The target is a response regulator receiver domain-containing protein from Mesonia.

Target sequence: MKICIIDDDKIYQLLMRKLISKIDANITVKVFCNGEDAFNFYKENTCTSEIILLDINMPKMNGWKFLDNIEEKKFKNSKIYLTTSSIAYSDKEKAKKYSIIEDYLVKPLTKEKIRELIKPYII

Starting nanobody sequence, numbered sequentially along the chain: QLQLVESGGGLVQAGGSLRLSCTASGSSDFMGWFRQGPGKEREFVAVIDTDTGNTYYVDSVKGRFTISRDNAKNTLYLQMNSLKSEDTAVYYCAADDPEIGRFGYWGKGTRVTVSS

Structure prediction before any mutation:
């Protein structure tokens, strides 16, 4: 299976890749350091990742702008999770307006939360 | 419980050099240096993957600072060259938390003051 992380925090990405690898070394992790690079890639390509961890606060194209501009059909086999450093009521309410969003998660993600997310895709 | 003890901080002239050391009571997948300047939030400086030896730096220190590790001694180093006044901060040694996607173990810090 594949997990895509769209987040400008390079240290978070590094730690998440190692943590995921320790849970299951066969999981492929794809990373983008901002929403614009991810958007431009998925303009040309259908998403093959089963899980997308999408940060809200990013330079160039934030998580909301990314969701506003993507073609949803390219993500039909994907569960998109919004991630944030802190819960804001307004962000939580705004997330409800996007049917493509599976859930809203607070960083950092625990090993147990990651296991919960991947469980349907592994034994 | 992983314990981290920093040393090597001090007062140095702009353009000078310092070497920080951090002794760890055990191993971790990632170790690094963070810093907190006056009135600022703690920021990432440098990280090393203890398995691969791969290193990562914040852009403002790239080419001036070098992170390294002596695996036999569980000791982390930060060589700081061409120091600038904006490098003035408390420098913290840190190690990742194996259960959470963050650095979870921290030393008490060592102060670096760069005078002009």
């Amino acid at each position: 299976m594949k997990i895509c992380i769209i987040d400008d925090d390079k240290i978070y990405q590094l730690l998440m890749r190692k943590l995921i690898s320790k849970i299951d070394a066969n999981i492929t992790v794809k990373v983008f350091c901002n929403g614009e690079d991810a958007f431009n890639f998925y303009k040309e390509n259908t998403c093959t990742s089963e899980i997308i961890l999408l940060d809200i606060n990013m330079p160039k194209m934030n998580g909301w702008k990314f969701l506003d501009n993507i073609e949803e059909k390219k993500f039909k086999n994907s569960k998109i999770y919004l991630t944030t450093s802190s819960i804001a009521y307004s962000d939580k309410e705004k997330a409800k307006k996007y049917s493509i969003i599976e859930d809203y998660l607070v960083k950092p993600l625990t090993k147990e939360k990651i296991r919960e997310l991947i469980k349907p895709y592994i034994i | 419980q992983l314990q981290l003890v920093e040393s090597g901080g001090g007062l140095v002239q702009a353009g000078g050099s310092l070497r920080l050391s951090c002794t760890a009571s055990g191993s971790s997948d990632f170790m690094g240096w963070f810093r907190q300047g006056p009135g600022k939030e703690r920021e990432f400086v440098a990280v090393i993957d203890t398995d691969t030896g791969n290193t990562y730096y914040v852009d403002s220190v790239k080419g001036r600072f070098t992170i390294s590790r002596d695996n036999a001694k569980n000791t982390l180093y930060l060589q700081m060259n061409s120091l600038k006044s904006e490098d003035t901060a408390v420098y913290y040694c840190a190690a990742d938390d194996p259960e959470i996607g963050r650095f979870g173990y921290w030393g008490k810090g060592t102060r670096v003051t760069v005078s002009s």

All structures and binding outcomes here are computed predictions, and none has been checked by experiment.

## Mutant 1: position 99

The binder takes tyrosine in place of Glu99, which forms a salt bridge and a backbone hydrogen bond with target Lys111. Affinity is estimated to be far lower than that of the parent, the best design so far. No reliable pose emerges, but the lost charge pair is a plausible cause.

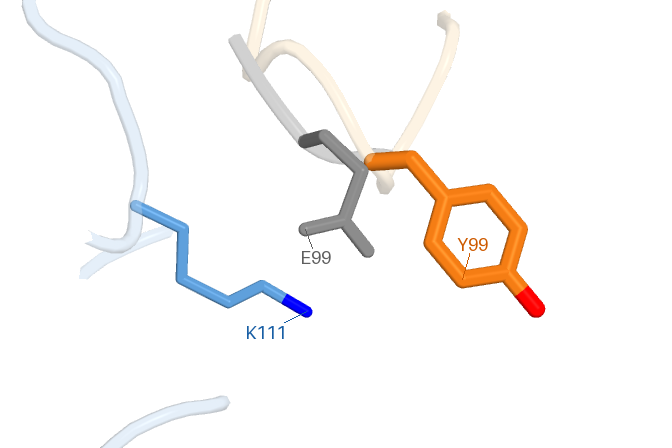
Tyrosine in place of Glu99, overlaid on the parent's pose near target Lys111, with the old side chain gray, the new orange and target residues blue. These views use one predicted model apiece and draw its polar contacts as dashes; the text follows the consensus of the predictions, so the two can differ.

## Mutant 2: positions 99 and 102

Aspartate stands in place of Glu99, the partner of target Lys111, and glutamine in place of Arg102, which rests against target Pro108. Predicted binding is essentially unaffected, and the parent stays. These contacts all persist, suggesting that a shorter acid suffices at 99.

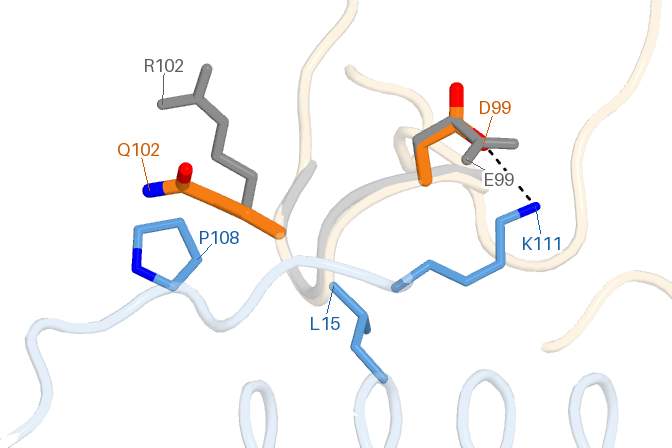
Aspartate at 99 and glutamine at 102, with target Leu15, Pro108 and Lys111.

## Mutant 3: positions 56 and 99

The edits are histidine in place of Tyr56, which contacts target Leu14, and leucine in place of Glu99, which pairs with target Lys111. As a result, modelled affinity decreases. The pose is uncertain, and although leucine cannot form a salt bridge, either edit could be responsible.

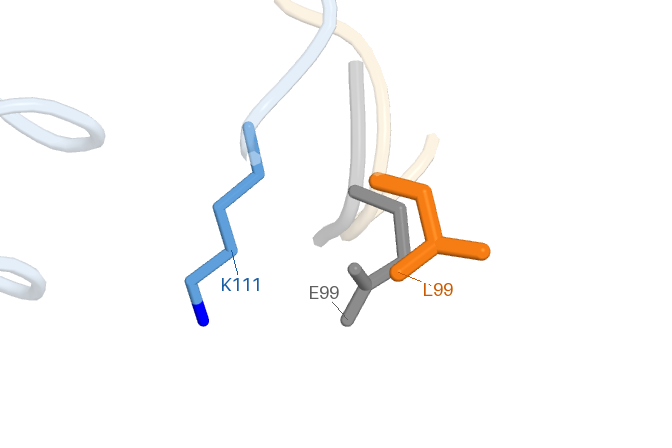
Leucine in place of Glu99, with target Lys111.

## Mutant 4: positions 100 and 103

Asparagine goes in place of both Ile100, which contacts target Thr110, and Phe103, which lies against target Ile11 and Leu15. Estimated affinity is far below the parent's. The binder has no dependable pose; small polar amides probably cover this largely nonpolar patch poorly.

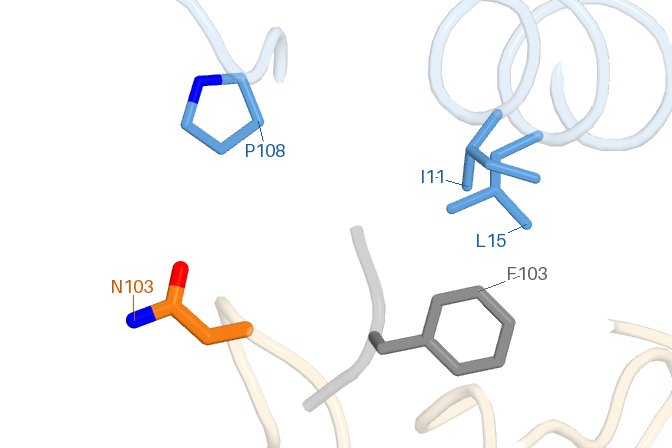
Asparagine at 103, overlaid on the parent's pose near target Ile11, Leu15 and Pro108.

## Mutant 5: positions 49 and 98

This mutant has tyrosine in place of both Asp49, salt-bridged to target Lys18, and Pro98, which grazes target Leu19 and Lys111. Predicted binding suffers severely. With no trustworthy pose, the lost charge, added bulk and altered loop shape all remain possible causes.

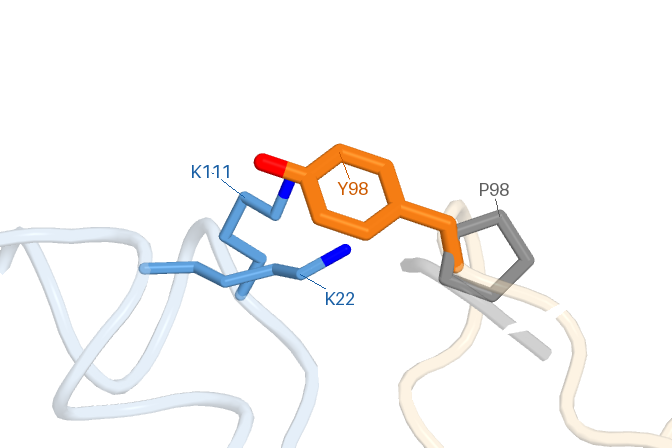
Tyrosine at 98, overlaid on the parent's pose near target Lys22 and Lys111.

## Mutant 6: position 102

The edit is tyrosine in place of Arg102, which contacts target Pro108. Computed affinity increases, and this mutant becomes the parent. The ring keeps that contact and reaches target Ile11, Tyr12 and Leu15. This broader packing apparently outweighs two losses: binder Val47's contact with target Ile11, and binder Gly101's backbone hydrogen bond to target Leu109.

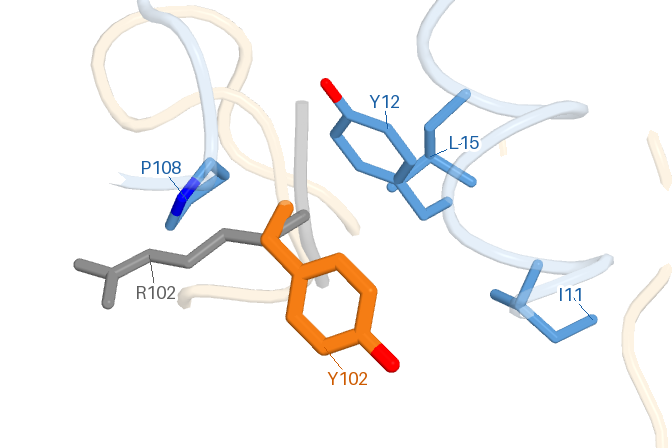
Tyrosine in place of Arg102, with target Ile11, Tyr12, Leu15 and Pro108.

## Mutant 7: positions 99 and 102

Phenylalanine stands in place of Glu99, salt-bridged to target Lys111, and lysine in place of Tyr102, which spans target Ile11, Tyr12, Leu15 and Pro108. Affinity is estimated to be far lower than the parent's. Phe99 makes only a backbone hydrogen bond to target Lys111, and Lys102 retains only target Pro108. Binder Gly101 regains its hydrogen bond, but the lost salt bridge and ring packing likely matter more.

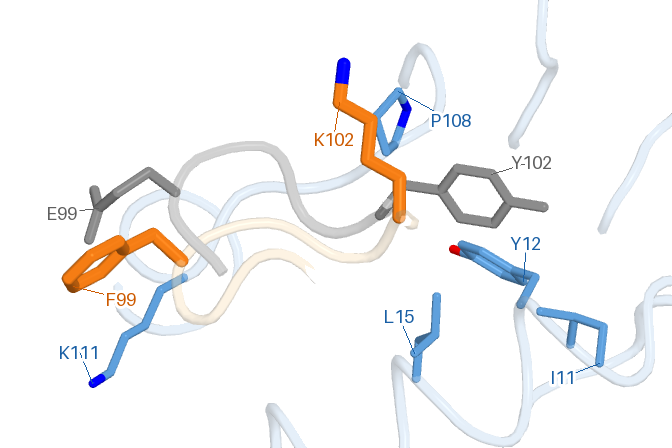
Phenylalanine at 99 and lysine at 102, with target Ile11, Tyr12, Leu15, Pro108 and Lys111.

## Mutant 8: positions 100 and 101

Arginine goes in place of Ile100, which now only brushes target Pro108, Leu109 and Thr110, and alanine in place of Gly101, which skims target Leu15, Pro108 and Leu109. Predicted binding improves, and both edits carry forward.

Arg100 lies against target Pro108 and Thr110. Ala101 meets target Tyr12, Leu15 and Met16 and restores the backbone hydrogen bond to target Leu109, while binder Tyr102 leaves target Ile11 and Leu15. The new methyl plausibly fills a small hydrophobic hollow, though neither edit is tested alone.

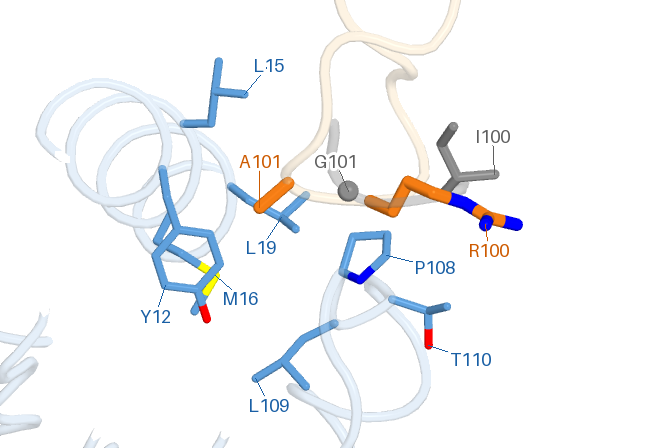
Arginine at 100 and alanine at 101, with target Tyr12, Leu15, Met16 and Pro108 through Thr110.

## Mutant 9: position 100

The binder takes lysine in place of Arg100, which contacts target Pro108 and Thr110. Modelled affinity holds, and the parent is kept. Lys100 retains only target Thr110, so the proline contact seems dispensable for a long, basic side chain here.

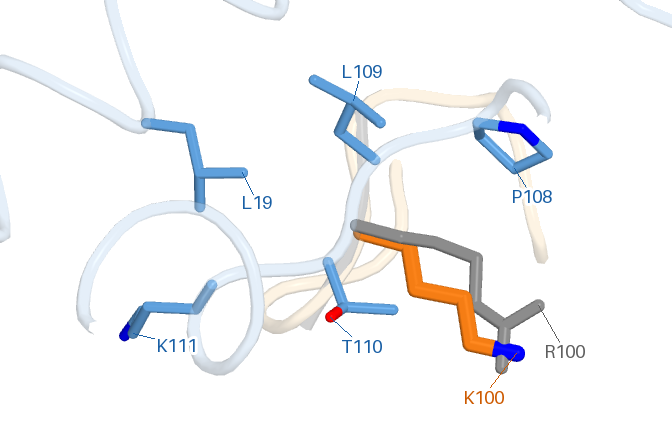
Lysine in place of Arg100, with target Leu19 and Pro108 through Lys111.

## Mutant 10: positions 100 and 102

The edits are methionine in place of Arg100, which contacts target Pro108 and Thr110, and leucine in place of Tyr102, which shares that proline. Estimated affinity falls far short of the parent's. The pose is unresolved, so contacts cannot explain the drop.

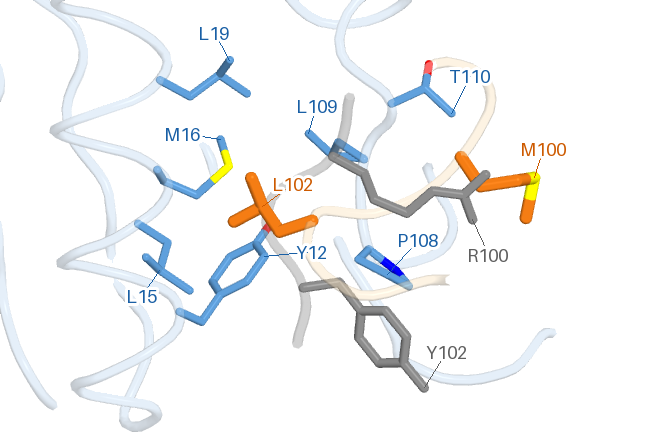
Methionine at 100 and leucine at 102, with target Tyr12, Leu15, Pro108 and Thr110.

## Mutant 11: positions 96 and 102

Asparagine stands in place of Asp96, which scarcely reaches target Leu15, and arginine returns in place of Tyr102, which contacts target Pro108. Predicted binding improves, making this the parent. Asn96 settles against target Leu15, and Arg102 keeps the proline contact. A neutral amide may suit a leucine neighbor better than a charged acid, and the tyrosine had already lost its wider packing, but the two effects cannot be separated.

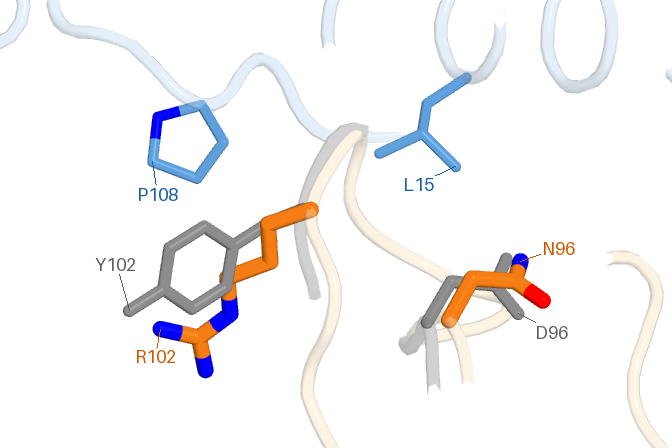
Asparagine at 96 and arginine at 102, with target Leu15 and Pro108.

## Mutant 12: position 100

Leucine goes in place of Arg100, which lies along target Pro108 and Thr110. As a result, computed affinity decreases. Leu100 touches the same residues, so contacts do not explain the loss. Since lysine is tolerated, length or positive charge may matter.

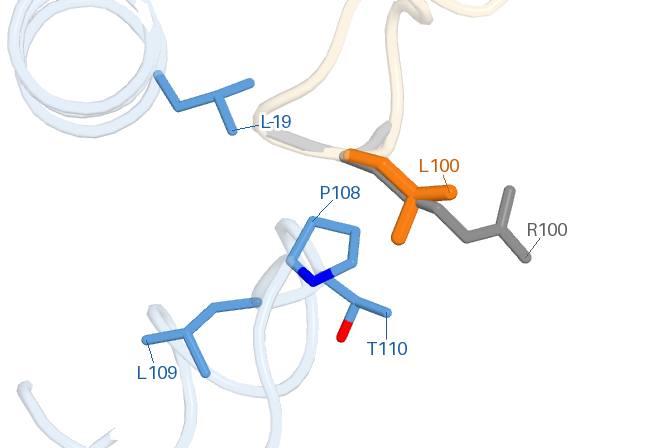
Leucine in place of Arg100, with target Leu19 and Pro108 through Thr110.

## Mutant 13: positions 30 and 56

This mutant has arginine in place of Phe30, which covers target Leu14, Leu15 and Lys18, and serine in place of Tyr56, which contacts target Leu14. Its affinity is estimated to be far below the parent's. No convincing pose results. Removing both rings probably uncovers the leucines, and arginine may repel target Lys18.

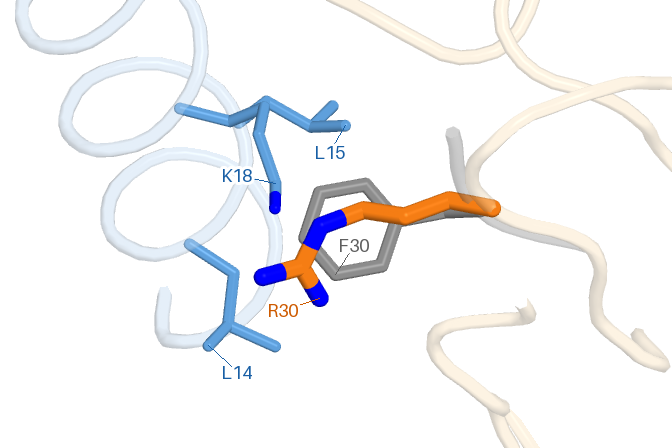
Arginine at 30, overlaid on the parent's pose near target Leu14, Leu15 and Lys18.

## Mutant 14: positions 30 and 103

Leucine stands in place of both Phe30, against target Leu14, Leu15 and Lys18, and Phe103, against target Ile11 and Leu15. Predicted binding suffers greatly. Leu30 loses target Leu14 and Leu103 loses target Ile11, although binder Asp49 gains packing against target Lys18. Hydrophobicity alone seems insufficient without the reach of one or both rings.

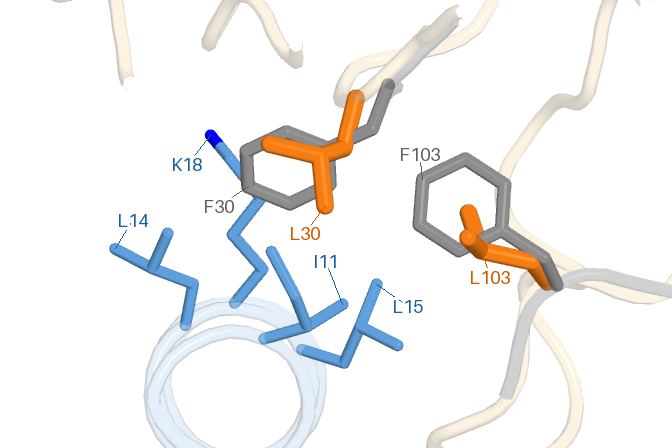
Leucine at 30 and 103, with target Ile11, Leu14, Leu15 and Lys18.

## Mutant 15: position 49

The edit is glutamate in place of Asp49, which pairs with target Lys18. Modelled affinity holds, and the parent stays. The salt bridge survives, presumably because the flexible lysine accommodates either acid.

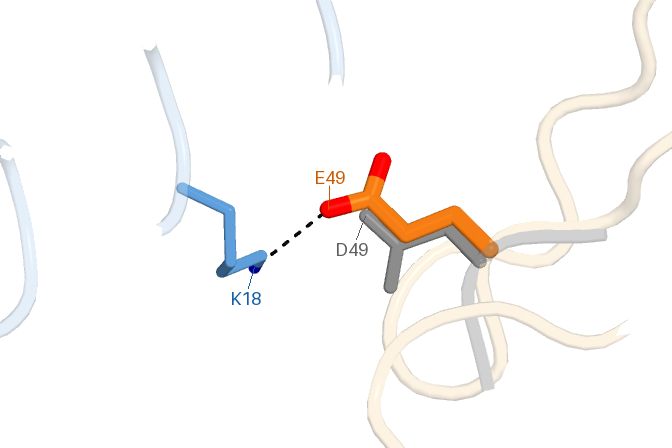
Glutamate in place of Asp49, with target Lys18.

## Mutant 16: position 101

Tyrosine goes in place of Ala101, which sits among target Tyr12, Leu15 and Met16 and hydrogen-bonds to target Leu109. Estimated affinity is far lower than the parent's. Tyr101 keeps the bond but now contacts target Met16, Leu19, Leu109 and Ile114, while binder Asp29 loses target Lys18. The ring appears too large for the hollow that alanine occupies.

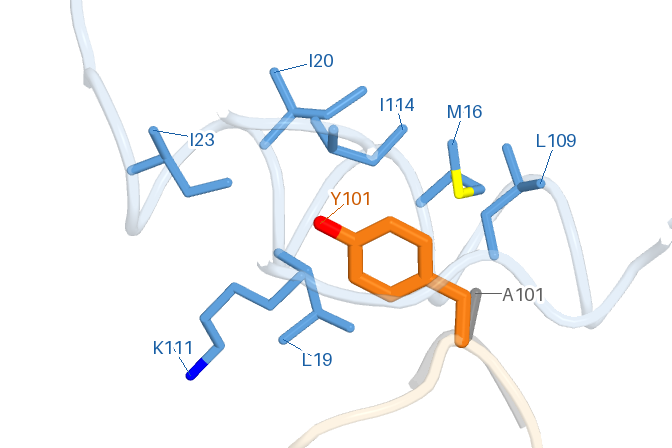
Tyrosine in place of Ala101, with target Met16, Leu19, Leu109 and Ile114.

## Mutant 17: positions 29 and 101

Tryptophan stands in place of Asp29, which touches target Lys18 and salt-bridges target Lys22, and tyrosine in place of Ala101, beside target Tyr12, Leu15, Met16 and Leu109. Predicted binding suffers heavily. Trp29 contacts target Lys18, Leu19 and Lys22, while binder Asp51 takes over the salt bridge. Tyr101 shifts to target Leu19, Thr110 and Lys111 and loses its backbone bond. Crowding at 101 is again plausible, leaving tryptophan's own effect unclear.

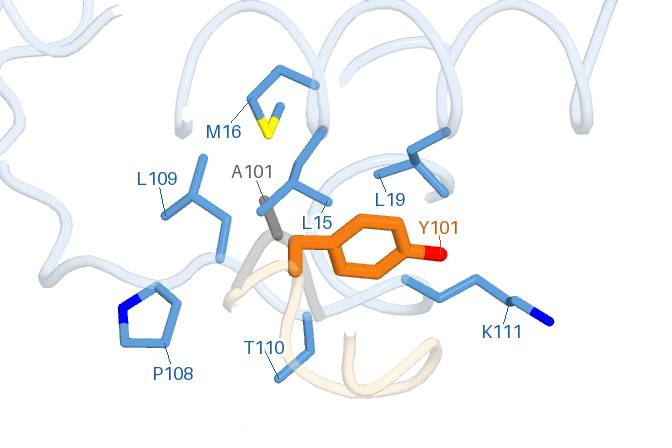
Tyrosine at 101, with target Leu15, Met16, Leu19 and Pro108 through Lys111.

## Mutant 18: positions 102 and 103

The edits are lysine in place of Arg102, which contacts target Pro108, and histidine in place of Phe103, which covers target Ile11 and Leu15. Computed affinity decreases sharply. Lys102 keeps its contact, whereas His103 loses target Ile11. That suggests the smaller, more polar ring fits poorly, though lysine may contribute.

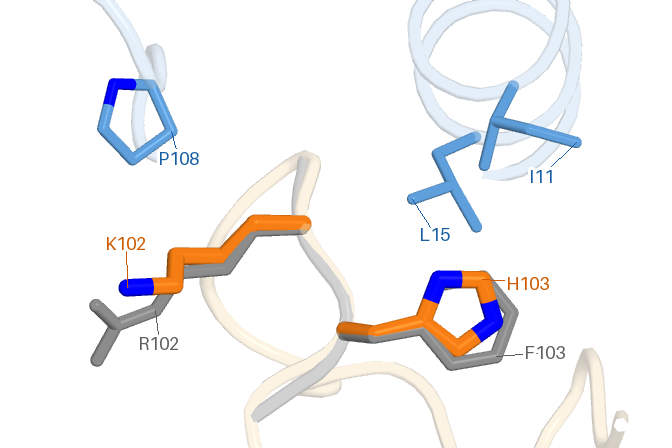
Lysine at 102 and histidine at 103, with target Ile11, Leu15 and Pro108.

## What the predictions favor

Mutant 11 ranks highest, with predicted binding far better than the starting design's. It carries asparagine in place of Asp96, arginine in place of Ile100 and alanine in place of Gly101.

Final sequence: QLQLVESGGGLVQAGGSLRLSCTASGSSDFMGWFRQGPGKEREFVAVIDTDTGNTYYVDSVKGRFTISRDNAKNTLYLQMNSLKSEDTAVYYCAANDPERARFGYWGKGTRVTVSS

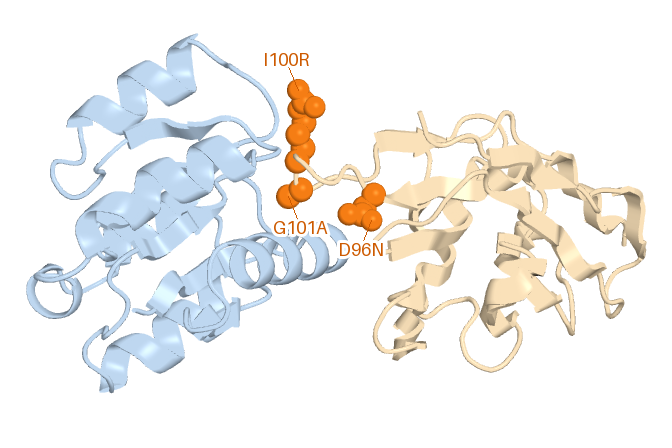
The final complex, with the target pale blue, the binder pale orange and side chains that differ from the start as orange spheres.

The predictions favor aromatic cover for the target's helical patch of Ile11, Leu14 and Leu15, supplied by binder Phe30, Phe44, Tyr56 and Phe103, with neutral Asn96 alongside. Around it, binder acids meet target lysines: Asp29 pairs with Lys22, Asp49 and Asp51 with Lys18, and Glu99 with Lys111. Either acid appears to serve at 49 and 99.

Along the target's Pro108 to Thr110 loop, the models prefer a long, basic residue at binder position 100 and a small one at 101, where alanine combines packing with a backbone hydrogen bond. Position 102 accepts arginine, glutamine or tyrosine, depending on its neighbors.

The clearest edits to avoid are tyrosine at 99 or 101 and leucine at 100. Paired edits also argue, less directly, against removing the acids at 49 and 99 or trading the rings at 30, 56 and 103 for smaller or more polar side chains.